Designing a minibinder against CheW

The target is the chemotaxis protein CheW from Pirellulales: MSTVTDSVAFVASSEVQLATFYVGEMLLGLEIDKVQEINRCLDVTTVPHAPNWVRGVINLRGDVVTVVDIRTVLGLDRATVTKDSRNLIVNVSGELVGLCVDRIADIITVKYEDVIPPPPNISAMDERFFSGVFTGETDIVAILNLEAALESGK

The starting binder, 89 residues long, is: MKKKKNKKLIKELKEVIKEFKKQGAVSMIYEDPDGNDHEIKDDLDEEIYENVQSFAADGNKIILYFLYEDEDDEDGDYKIIRIRLELKQ

A model of the two together, with the target as the first chain:
């Protein structure tokens, strides 16, 4: 005899998998389903008069993709590209955007019950750029609100 | 050099898969980045368990997530691999 009171076991969003990556000393995360691919193609074509948070554009299999400097978007100093730097190619409301990050980390599973609201001025960044914070055993992960960050970073 | 795996994760995953397989025959499906499904005939082995980064499970499916760094490729790209386990109909 089963009942509808088993709805808790059906909660499709009780957990989420995050792609994690470093920006400065902060460990950030994005829902893995928003990340299409990760590559080392950092030879961006600069765009004259582009805002300082835009690194330029790349050609990704025929598509022109804007690459942003996520450090600048979040109010940090622009990073020097290193051998560990990567572009996360993410889908933002149907458009592809490249996020230049300092280093890729692991894919992790996060329970929503373990996510707290971002505190004000999380590591000197505007808390509106984040949808939540997860505290793991050794690390704190700030979950990026991608649309908010890209809208407000202008 | 990133061979160290979370043994707790692997143990938990093995238990979840063992219980899942008690429900019936299981299909193993590679989900490519474009959203297409490709059935895999291989069985799970220790190499898969040792490389999994994370997994999601509910009563209907298990999704395994892998992150591979292609150190032998000049591009050095990362590959996100999604493998889904689901019950055969």
């Amino acid at each position: 005899m089963s009942t509808v009171t088993d709805s808790v076991a059906f909660v499709a969003s009780s957990e989420v998998q995050l792609a994690t990556f470093y920006v400065g000393e902060m460990l950030l995360g994005l829902e893995i389903d928003k990340v299409q691919e990760i590559n080392r193609c950092l030879d961006v074509t600069t765009v004259p008069h582009a805002p300082n948070w835009v690194r330029g554009v790349i050609n990704l299999r025929g598509d022109v993709v804007t690459v942003v400097d996520i450090r600048t978007v979040l109010g940090l100093d622009r990073a020097t590209v290193t051998k560990d730097s990567r572009n996360l190619i993410v889908n933002v409301s149907g458009e592809l955007v490249g996020l230049c990050v300092d280093r890729i980390a692991d894919i992790i599973t996060v329970k929503y019950e373990d996510v707290i609201p971002p505190p004000p001025n999380i590591s000197a960044m505007d808390e509106r750029f984040f949808s939540g914070v997860f505290t793991g055993e050794t690390d704190i992960v700030a979950i990026l609100n991608l649309e908010a960050a890209l809208e407000s970073g202008k | 050099m990133k061979k160290k795996k979370n043994k707790k994760l692997i143990k938990e995953l093995k238990e979840v898969i063992k219980e899942f397989k008690k429900q019936g025959a299981v299909s193993m499906i590679y989900e490519d980045p474009d959203g297409n499904d490709h059935e895999i005939k291989d069985d799970l082995d220790e190499e898969i368990y040792e490389n999994v980064q994370s997994f999601a499970a509910d009563g209907n499916k298990i999704i395994l997530y892998f992150l591979y760094e292609d150190e032998d490729d000049e591009d050095g790209d990362y590959k996100i691999i999604r493998i889904r386990l689901e019950l055969k109909q």

The site lies mostly on the target's strands. It includes hydrophobic residues such as Ala19, Ile32, Val35, Ile38, Ile104 and Ile107, and polar or charged ones such as Gln17, Glu37, Arg61, Arg86 and Asp106. Every structure and binding outcome here comes from prediction, and nothing has been measured.

Each design is made from the best one so far, the current lead, and compared with it. At first this is the starting binder, which cannot be placed reliably on the target.

1. Is leucine in place of the binder's Phe55 an improvement over the current lead? Phe55 sits on the third strand and has no dependable target contacts. Result: No, it is a predicted step backward. The binder's placement stays uncertain, so contacts offer no explanation.

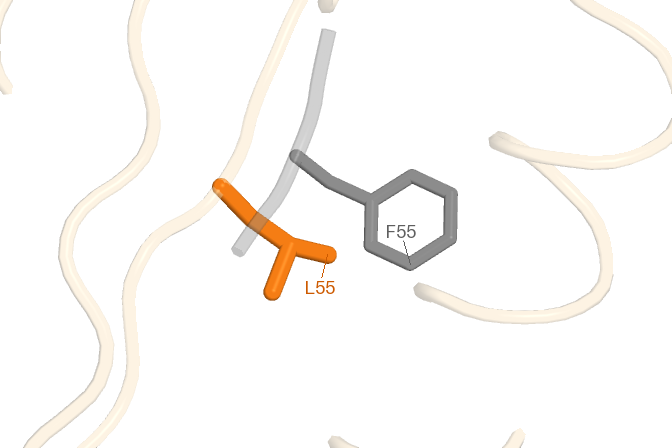
Leucine in place of Phe55, with no target residue near enough to draw; close-ups show old side chains in gray, new ones in orange and target residues in blue. Each close-up shows one of several predicted models, with close polar atoms joined by dashes; a bond that most other predictions lack is treated as absent in the text.

2. Is binding preserved with valine in place of Ile80 and phenylalanine in place of Arg82? Both are on the binder's fifth strand, with no established partners. Result: No, predicted binding is reduced. The design shortens one side chain and trades a charge for an aromatic ring, but neither change can be blamed alone, and no trustworthy pose emerges.

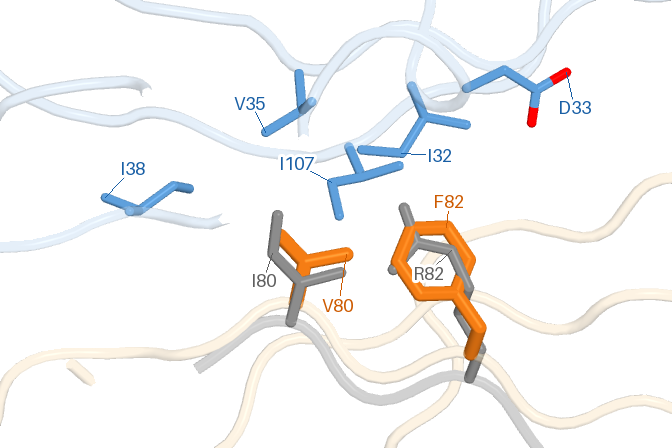
Valine in place of Ile80 and phenylalanine in place of Arg82, with target Ile32, Asp33, Val35, Ile38 and Ile107.

3. Good or bad for binding: glutamate in place of the binder's Phe55, whose ring has no known partner on the target? Result: Bad, by prediction. Glutamate puts a negative charge where a hydrophobic ring was, but with the complex still undefined, the loss cannot be traced to a contact.

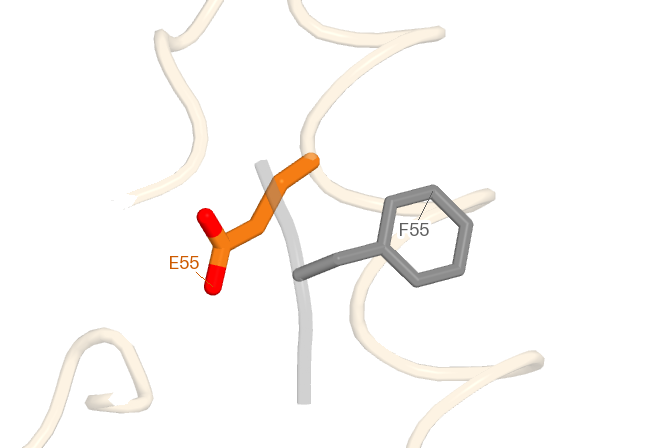
Glutamate in place of Phe55, with the old binder laid onto the new pose and no target residue in drawing range.

4. Do phenylalanine in place of Tyr65 and threonine in place of Ile80 improve on the current lead? These binder residues, on the fourth and fifth strands, have no reliable contacts. Result: No, the design is predicted to be weaker. One position loses a hydroxyl and the other gains one. The pose remains uncertain, and their effects cannot be separated.

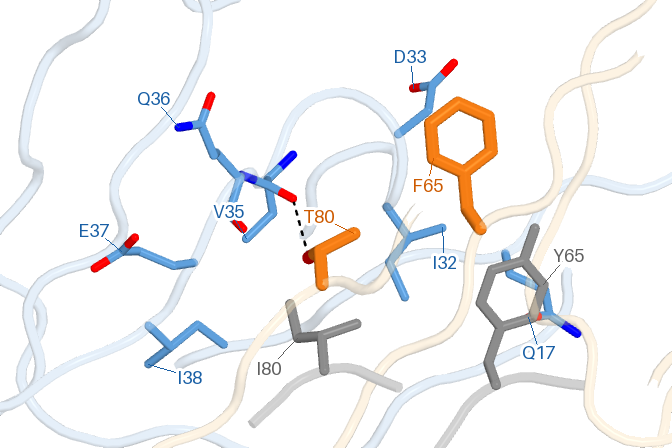
Phenylalanine in place of Tyr65 and threonine in place of Ile80, with target residues including Gln17, Ile32, Val35 and Ile38.

5. Does binding hold up with alanine in place of the binder's Phe55, a large residue with no assigned target partner? Result: No, computed binding falls. Cutting the side chain back to a methyl group yields no settled pose, and so no interface to explain the drop.

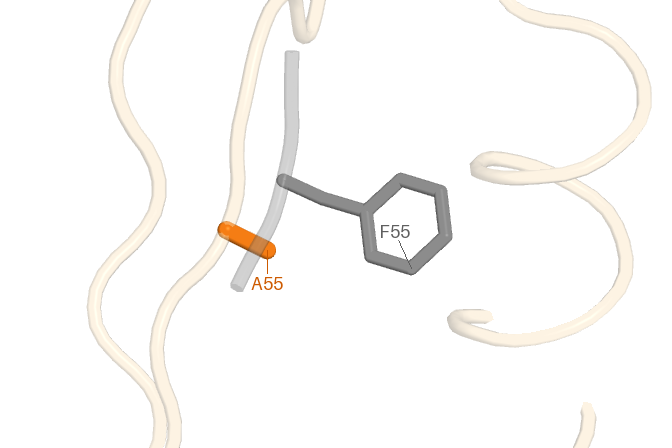
Alanine in place of Phe55, with no target residue close enough to show.

6. Is isoleucine in place of the binder's Phe55 good or bad for binding? The ring's contacts are again undefined. Result: Bad, in the prediction, and the placement is still unreliable. Leucine, glutamate, alanine and isoleucine all fall short of phenylalanine. The ring may support the binder's own fold, although no contact demonstrates this.

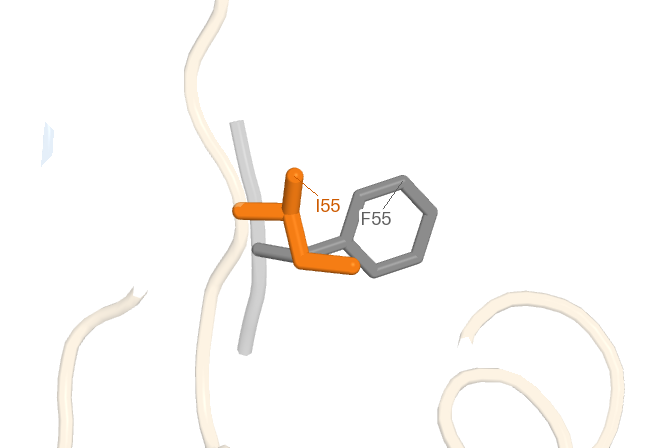
Isoleucine in place of Phe55, with no target residue nearby to draw.

7. Is threonine in place of Asp77, a binder loop residue without established contacts, an improvement? Result: No, it is predicted to be on par. Thr77 only grazes target Ile38 and Asn39, probably too lightly to matter, and the starting binder remains the current lead.

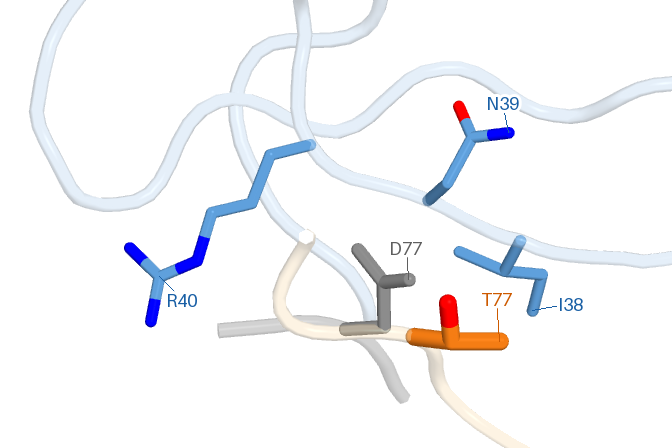
Threonine in place of Asp77, with target Ile38, Asn39 and Arg40.

8. Is binding preserved with phenylalanine in place of Leu67 and leucine in place of Ile80? Neither binder residue, on the fourth and fifth strands respectively, has a dependable partner. Result: Preserved and greatly improved, by prediction. The binder now takes a defined pose. Phe67 rests against target Ala19, Ile38, Ile104, Ala105, Asp106 and Ile107, while Leu80 meets Ile32 and Val35. The broad ring and the differently branched chain plausibly cover this largely hydrophobic patch together, though their shares of the credit are unknown. Both replacements are carried forward in the new current lead.

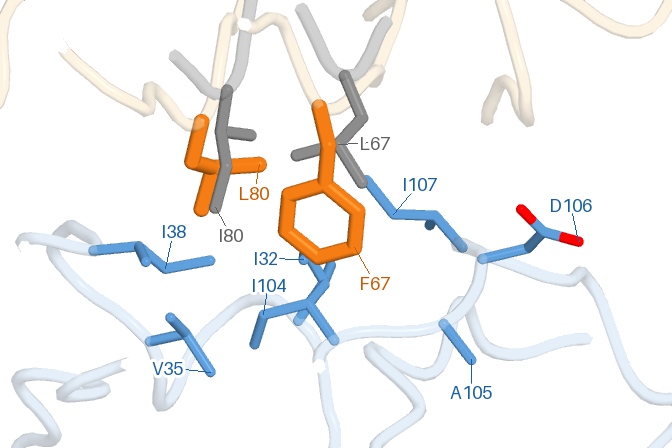
Phenylalanine in place of Leu67 and leucine in place of Ile80, with target Ile32, Val35, Ile38 and Ile104 through Ile107.

9. Good or bad for binding: glutamate in place of Asp77? In the current lead, this binder loop residue makes no consistent contact with the target. Result: Neither, as modelled. The longer acid just reaches target Arg40. As with threonine earlier, the position seems too peripheral to have much influence.

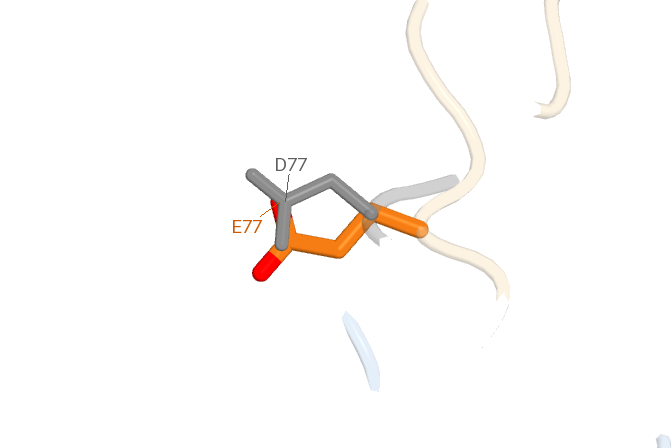
Glutamate in place of Asp77, with no target residue close enough to be drawn.

10. Does glutamate in place of Gln53 improve on the current lead? Gln53, on the binder's third strand, lies against target Ile107 and hydrogen-bonds to its backbone. Result: No, it is a large predicted step backward. Glu53 still touches Ile107, but loses the hydrogen bond and brings a negative charge close to target Asp106. Glutamate lacks the amide's hydrogen-bond donor, and that loss plus repulsion probably explains the decline. Elsewhere, binder Ser54 leaves Ile108 and Phe67 leaves Ala105. A new hydrogen bond from the backbone of binder Pro33 to Gln36, and a contact between Leu80 and Ile38, do not compensate.

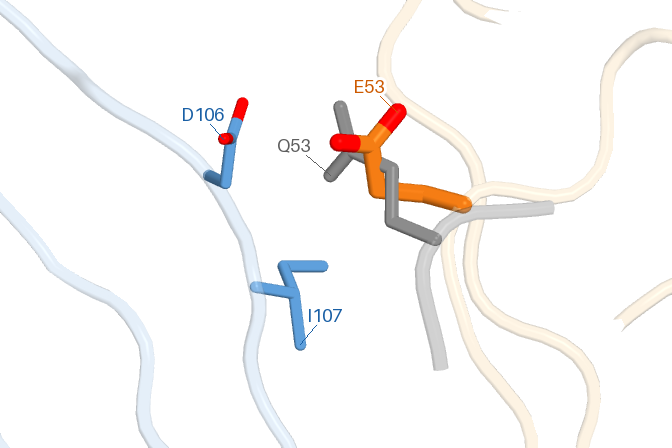
Glutamate in place of Gln53, with target Asp106 and Ile107.

11. Is binding preserved with arginine in place of Phe67 and glutamine in place of Arg82? The binder's Phe67 covers the patch around target Ala19, Ile38 and Ile107, and its Arg82 hydrogen-bonds to the backbone of Ile32 and Val35. Result: No, predicted binding is sharply reduced, and the defined pose is lost. A charge on the hydrophobic patch is likely to be costly, and the shorter glutamine may not reach the target's backbone. Either or both could be responsible.

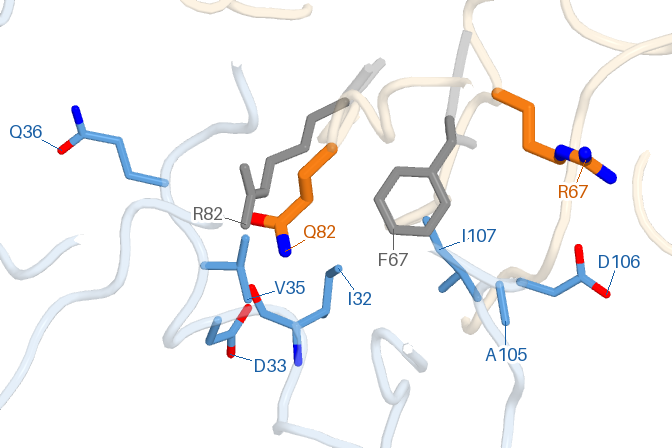
Arginine in place of Phe67 and glutamine in place of Arg82, laid onto the earlier design's pose, with target residues including Ile32, Val35 and Ile107.

12. Good or bad for binding: histidine in place of Pro33, a binder loop residue that rests on target Glu37? Result: Bad, according to the prediction. His33 lies against target Arg61 instead. Losing the Glu37 contact may matter, as may losing proline's ring, which restricts the backbone and could hold this loop in shape.

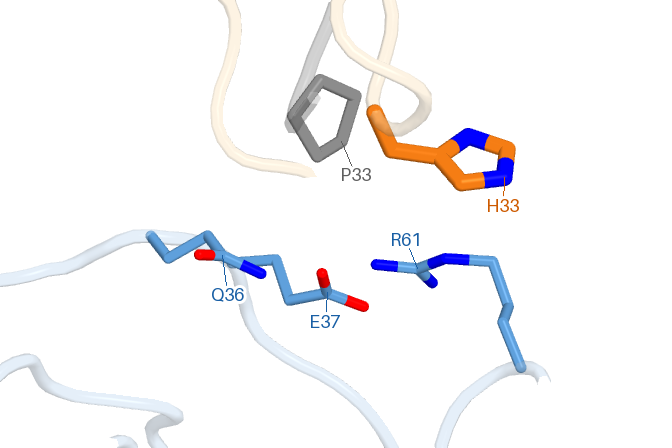
Histidine in place of Pro33, with target Gln36, Glu37 and Arg61.

13. Is arginine in place of Tyr78 an improvement? Tyr78, on the binder's fifth strand, touches target Ile38, Arg86 and Ile104. Result: No, the design is predicted to be far weaker. Arg78 keeps Ile104 and hydrogen-bonds to the backbone of Ala105, but gives up Ile38 and Arg86. Binder Phe67 also loses Ala105, while Asp75 gains a contact with target Arg40. A positive charge probably fits poorly in a spot lined by isoleucines and another arginine.

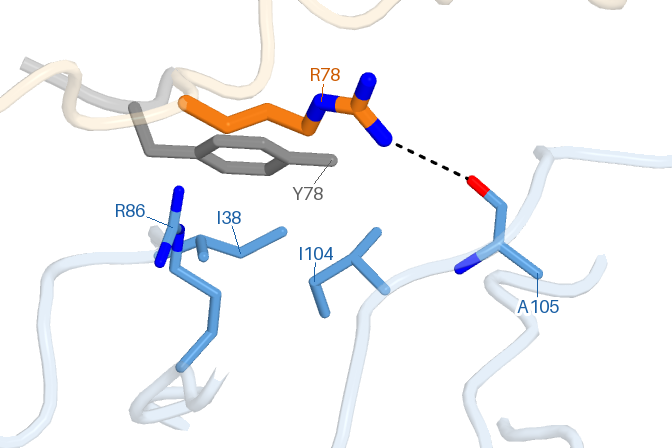
Arginine in place of Tyr78, with target Ile38, Arg86, Ile104 and Ala105.

14. Is binding preserved with isoleucine in place of the binder's Tyr78, which contacts target Ile38, Arg86 and Ile104? Result: Preserved and improved, as computed. Ile78 keeps the same partners, and binder Gln53 gains a hydrogen bond to target Asp106. A compact, nonpolar side chain that suits a strand may fit here better than tyrosine or arginine, letting the neighboring strands settle against the target. This design becomes the current lead, with Ile78 joining Phe67 and Leu80.

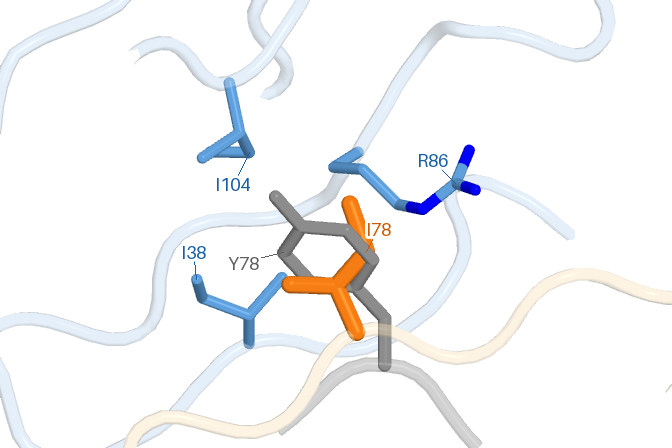
Isoleucine in place of Tyr78, with target Ile38, Arg86 and Ile104.

15. Good or bad for binding: arginine in place of Ala56, which sits on the binder's third strand and just brushes target Gln17? Result: Neither, in the prediction. Arg56 forms a salt bridge with target Asp33, yet the replacement earns no place in the current lead. A charge pair at the rim may gain little, because water already stabilizes both partners.

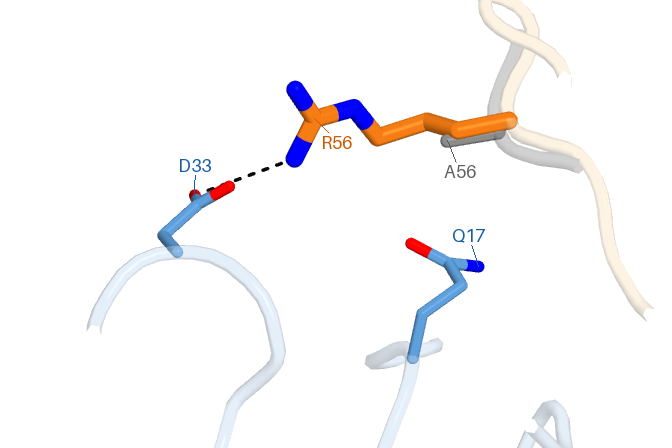
Arginine in place of Ala56, with target Gln17 and Asp33.

16. Do alanine in place of Asp34 and tyrosine in place of Glu69 improve on the current lead? Asp34, in a binder loop, lies against target Arg61 and forms a salt bridge with it. Glu69, on the fourth strand, hardly reaches target Arg86. Result: No, predicted binding is about level. Ala34 keeps only a faint contact with Arg61, and Tyr69 skims Ile104. The salt bridge appears dispensable, although one replacement could be offsetting the other.

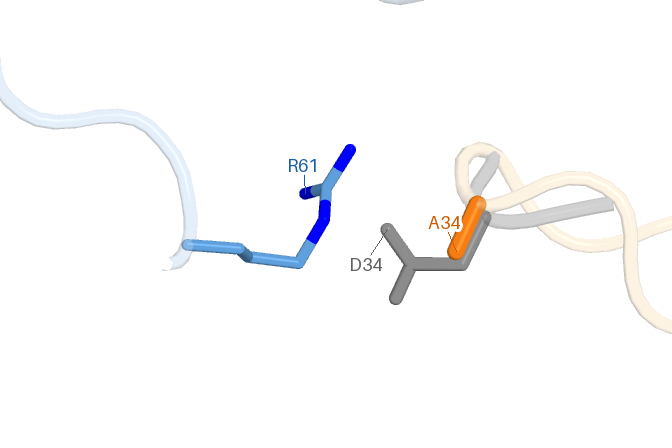
Alanine in place of Asp34, with target Arg61.

17. Is binding preserved with glutamate in place of Pro33 and tyrosine in place of Ile78? The binder's Pro33 rests on target Glu37, and its Ile78 on Ile38, Arg86 and Ile104. Result: No, modelled binding is reduced. Glu33 still touches Glu37, now putting like charges together, while its backbone hydrogen-bonds to target Arg61. Tyr78 keeps Arg86 and Ile104 but misses Ile38, and binder Phe67 loses Ala19. Tyrosine has already compared unfavorably with isoleucine here, so the glutamate's own cost is uncertain.

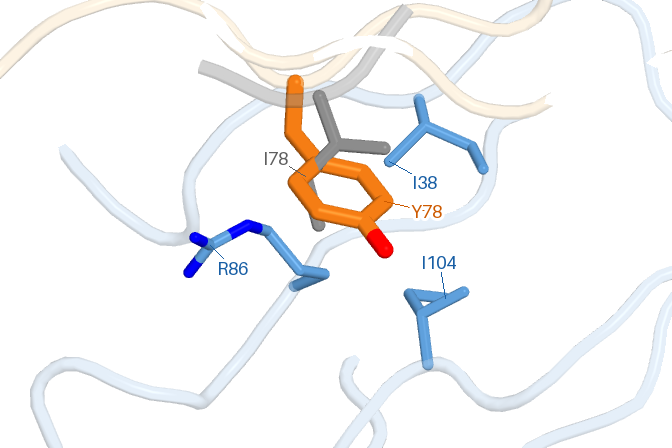
Tyrosine in place of Ile78, with target Ile38, Arg86 and Ile104.

18. Good or bad for binding: glycine in place of Asp75, a binder loop residue in marginal contact with target Arg40? Result: Neither, by prediction. Gly75 hydrogen-bonds to Arg40 through its backbone. The acidic side chain apparently contributes little, and the current lead stays as it is.

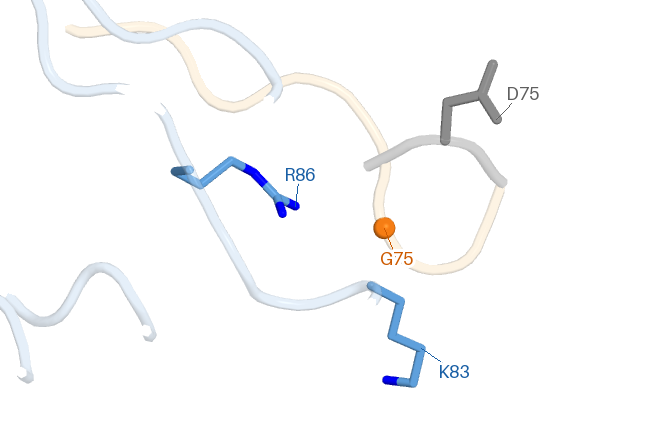
Glycine in place of Asp75, with the old binder laid onto the new pose and target Lys83 and Arg86 drawn.

The best design overall is design 14, with phenylalanine in place of Leu67, isoleucine in place of Tyr78 and leucine in place of Ile80. It is predicted to bind far better than the starting binder, through a confidently modelled interface.

Its sequence is: MKKKKNKKLIKELKEVIKEFKKQGAVSMIYEDPDGNDHEIKDDLDEEIYENVQSFAADGNKIILYFFYEDEDDEDGDIKLIRIRLELKQ

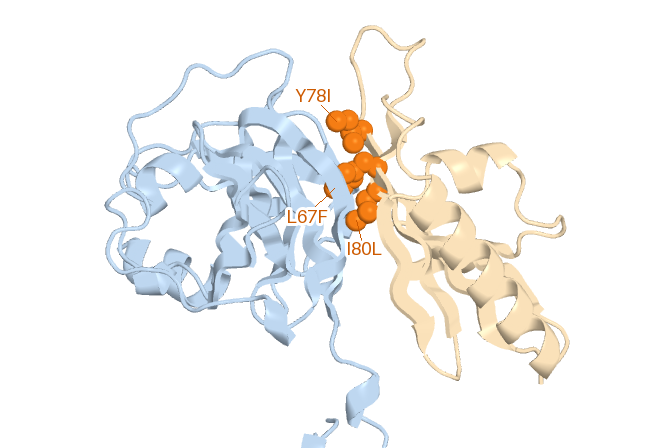
The whole final complex, with the target in pale blue, the binder in pale orange and side chains that differ from the start as orange spheres.

For this target, the predictions favor a hydrophobic center presented on the binder's strands. That means an aromatic ring at 67 over target Ala19, Ile38 and Ile104 through Ile107, together with leucine at 80 against Ile32 and Val35. Position 78 does best with a compact nonpolar side chain against Ile38, Arg86 and Ile104. Binder Tyr65 extends the cover to Gln17, Ile32 and Ile107.

Hydrogen bonds border this center. Position 53 favors a neutral amide that can bond to target Asp106 and the backbone of Ile107. Binder Ser54 bonds to Thr109, the backbone of Phe55 to Gln17, and Arg82 to the backbone of Ile32 and Val35, though the value of these bonds is not tested separately. Proline at 33 is preferred to histidine, and phenylalanine at 55 is preferred to every alternative tried in the starting binder.

The predictions argue against an acid at binder position 53, arginine at 78 and, less certainly, a charge at 67. Changes of charge or side chain at the outlying positions 34, 56, 69, 75 and 77 make little predicted difference, so hydrophobic fit and the hydrogen bonds beside it deserve attention first.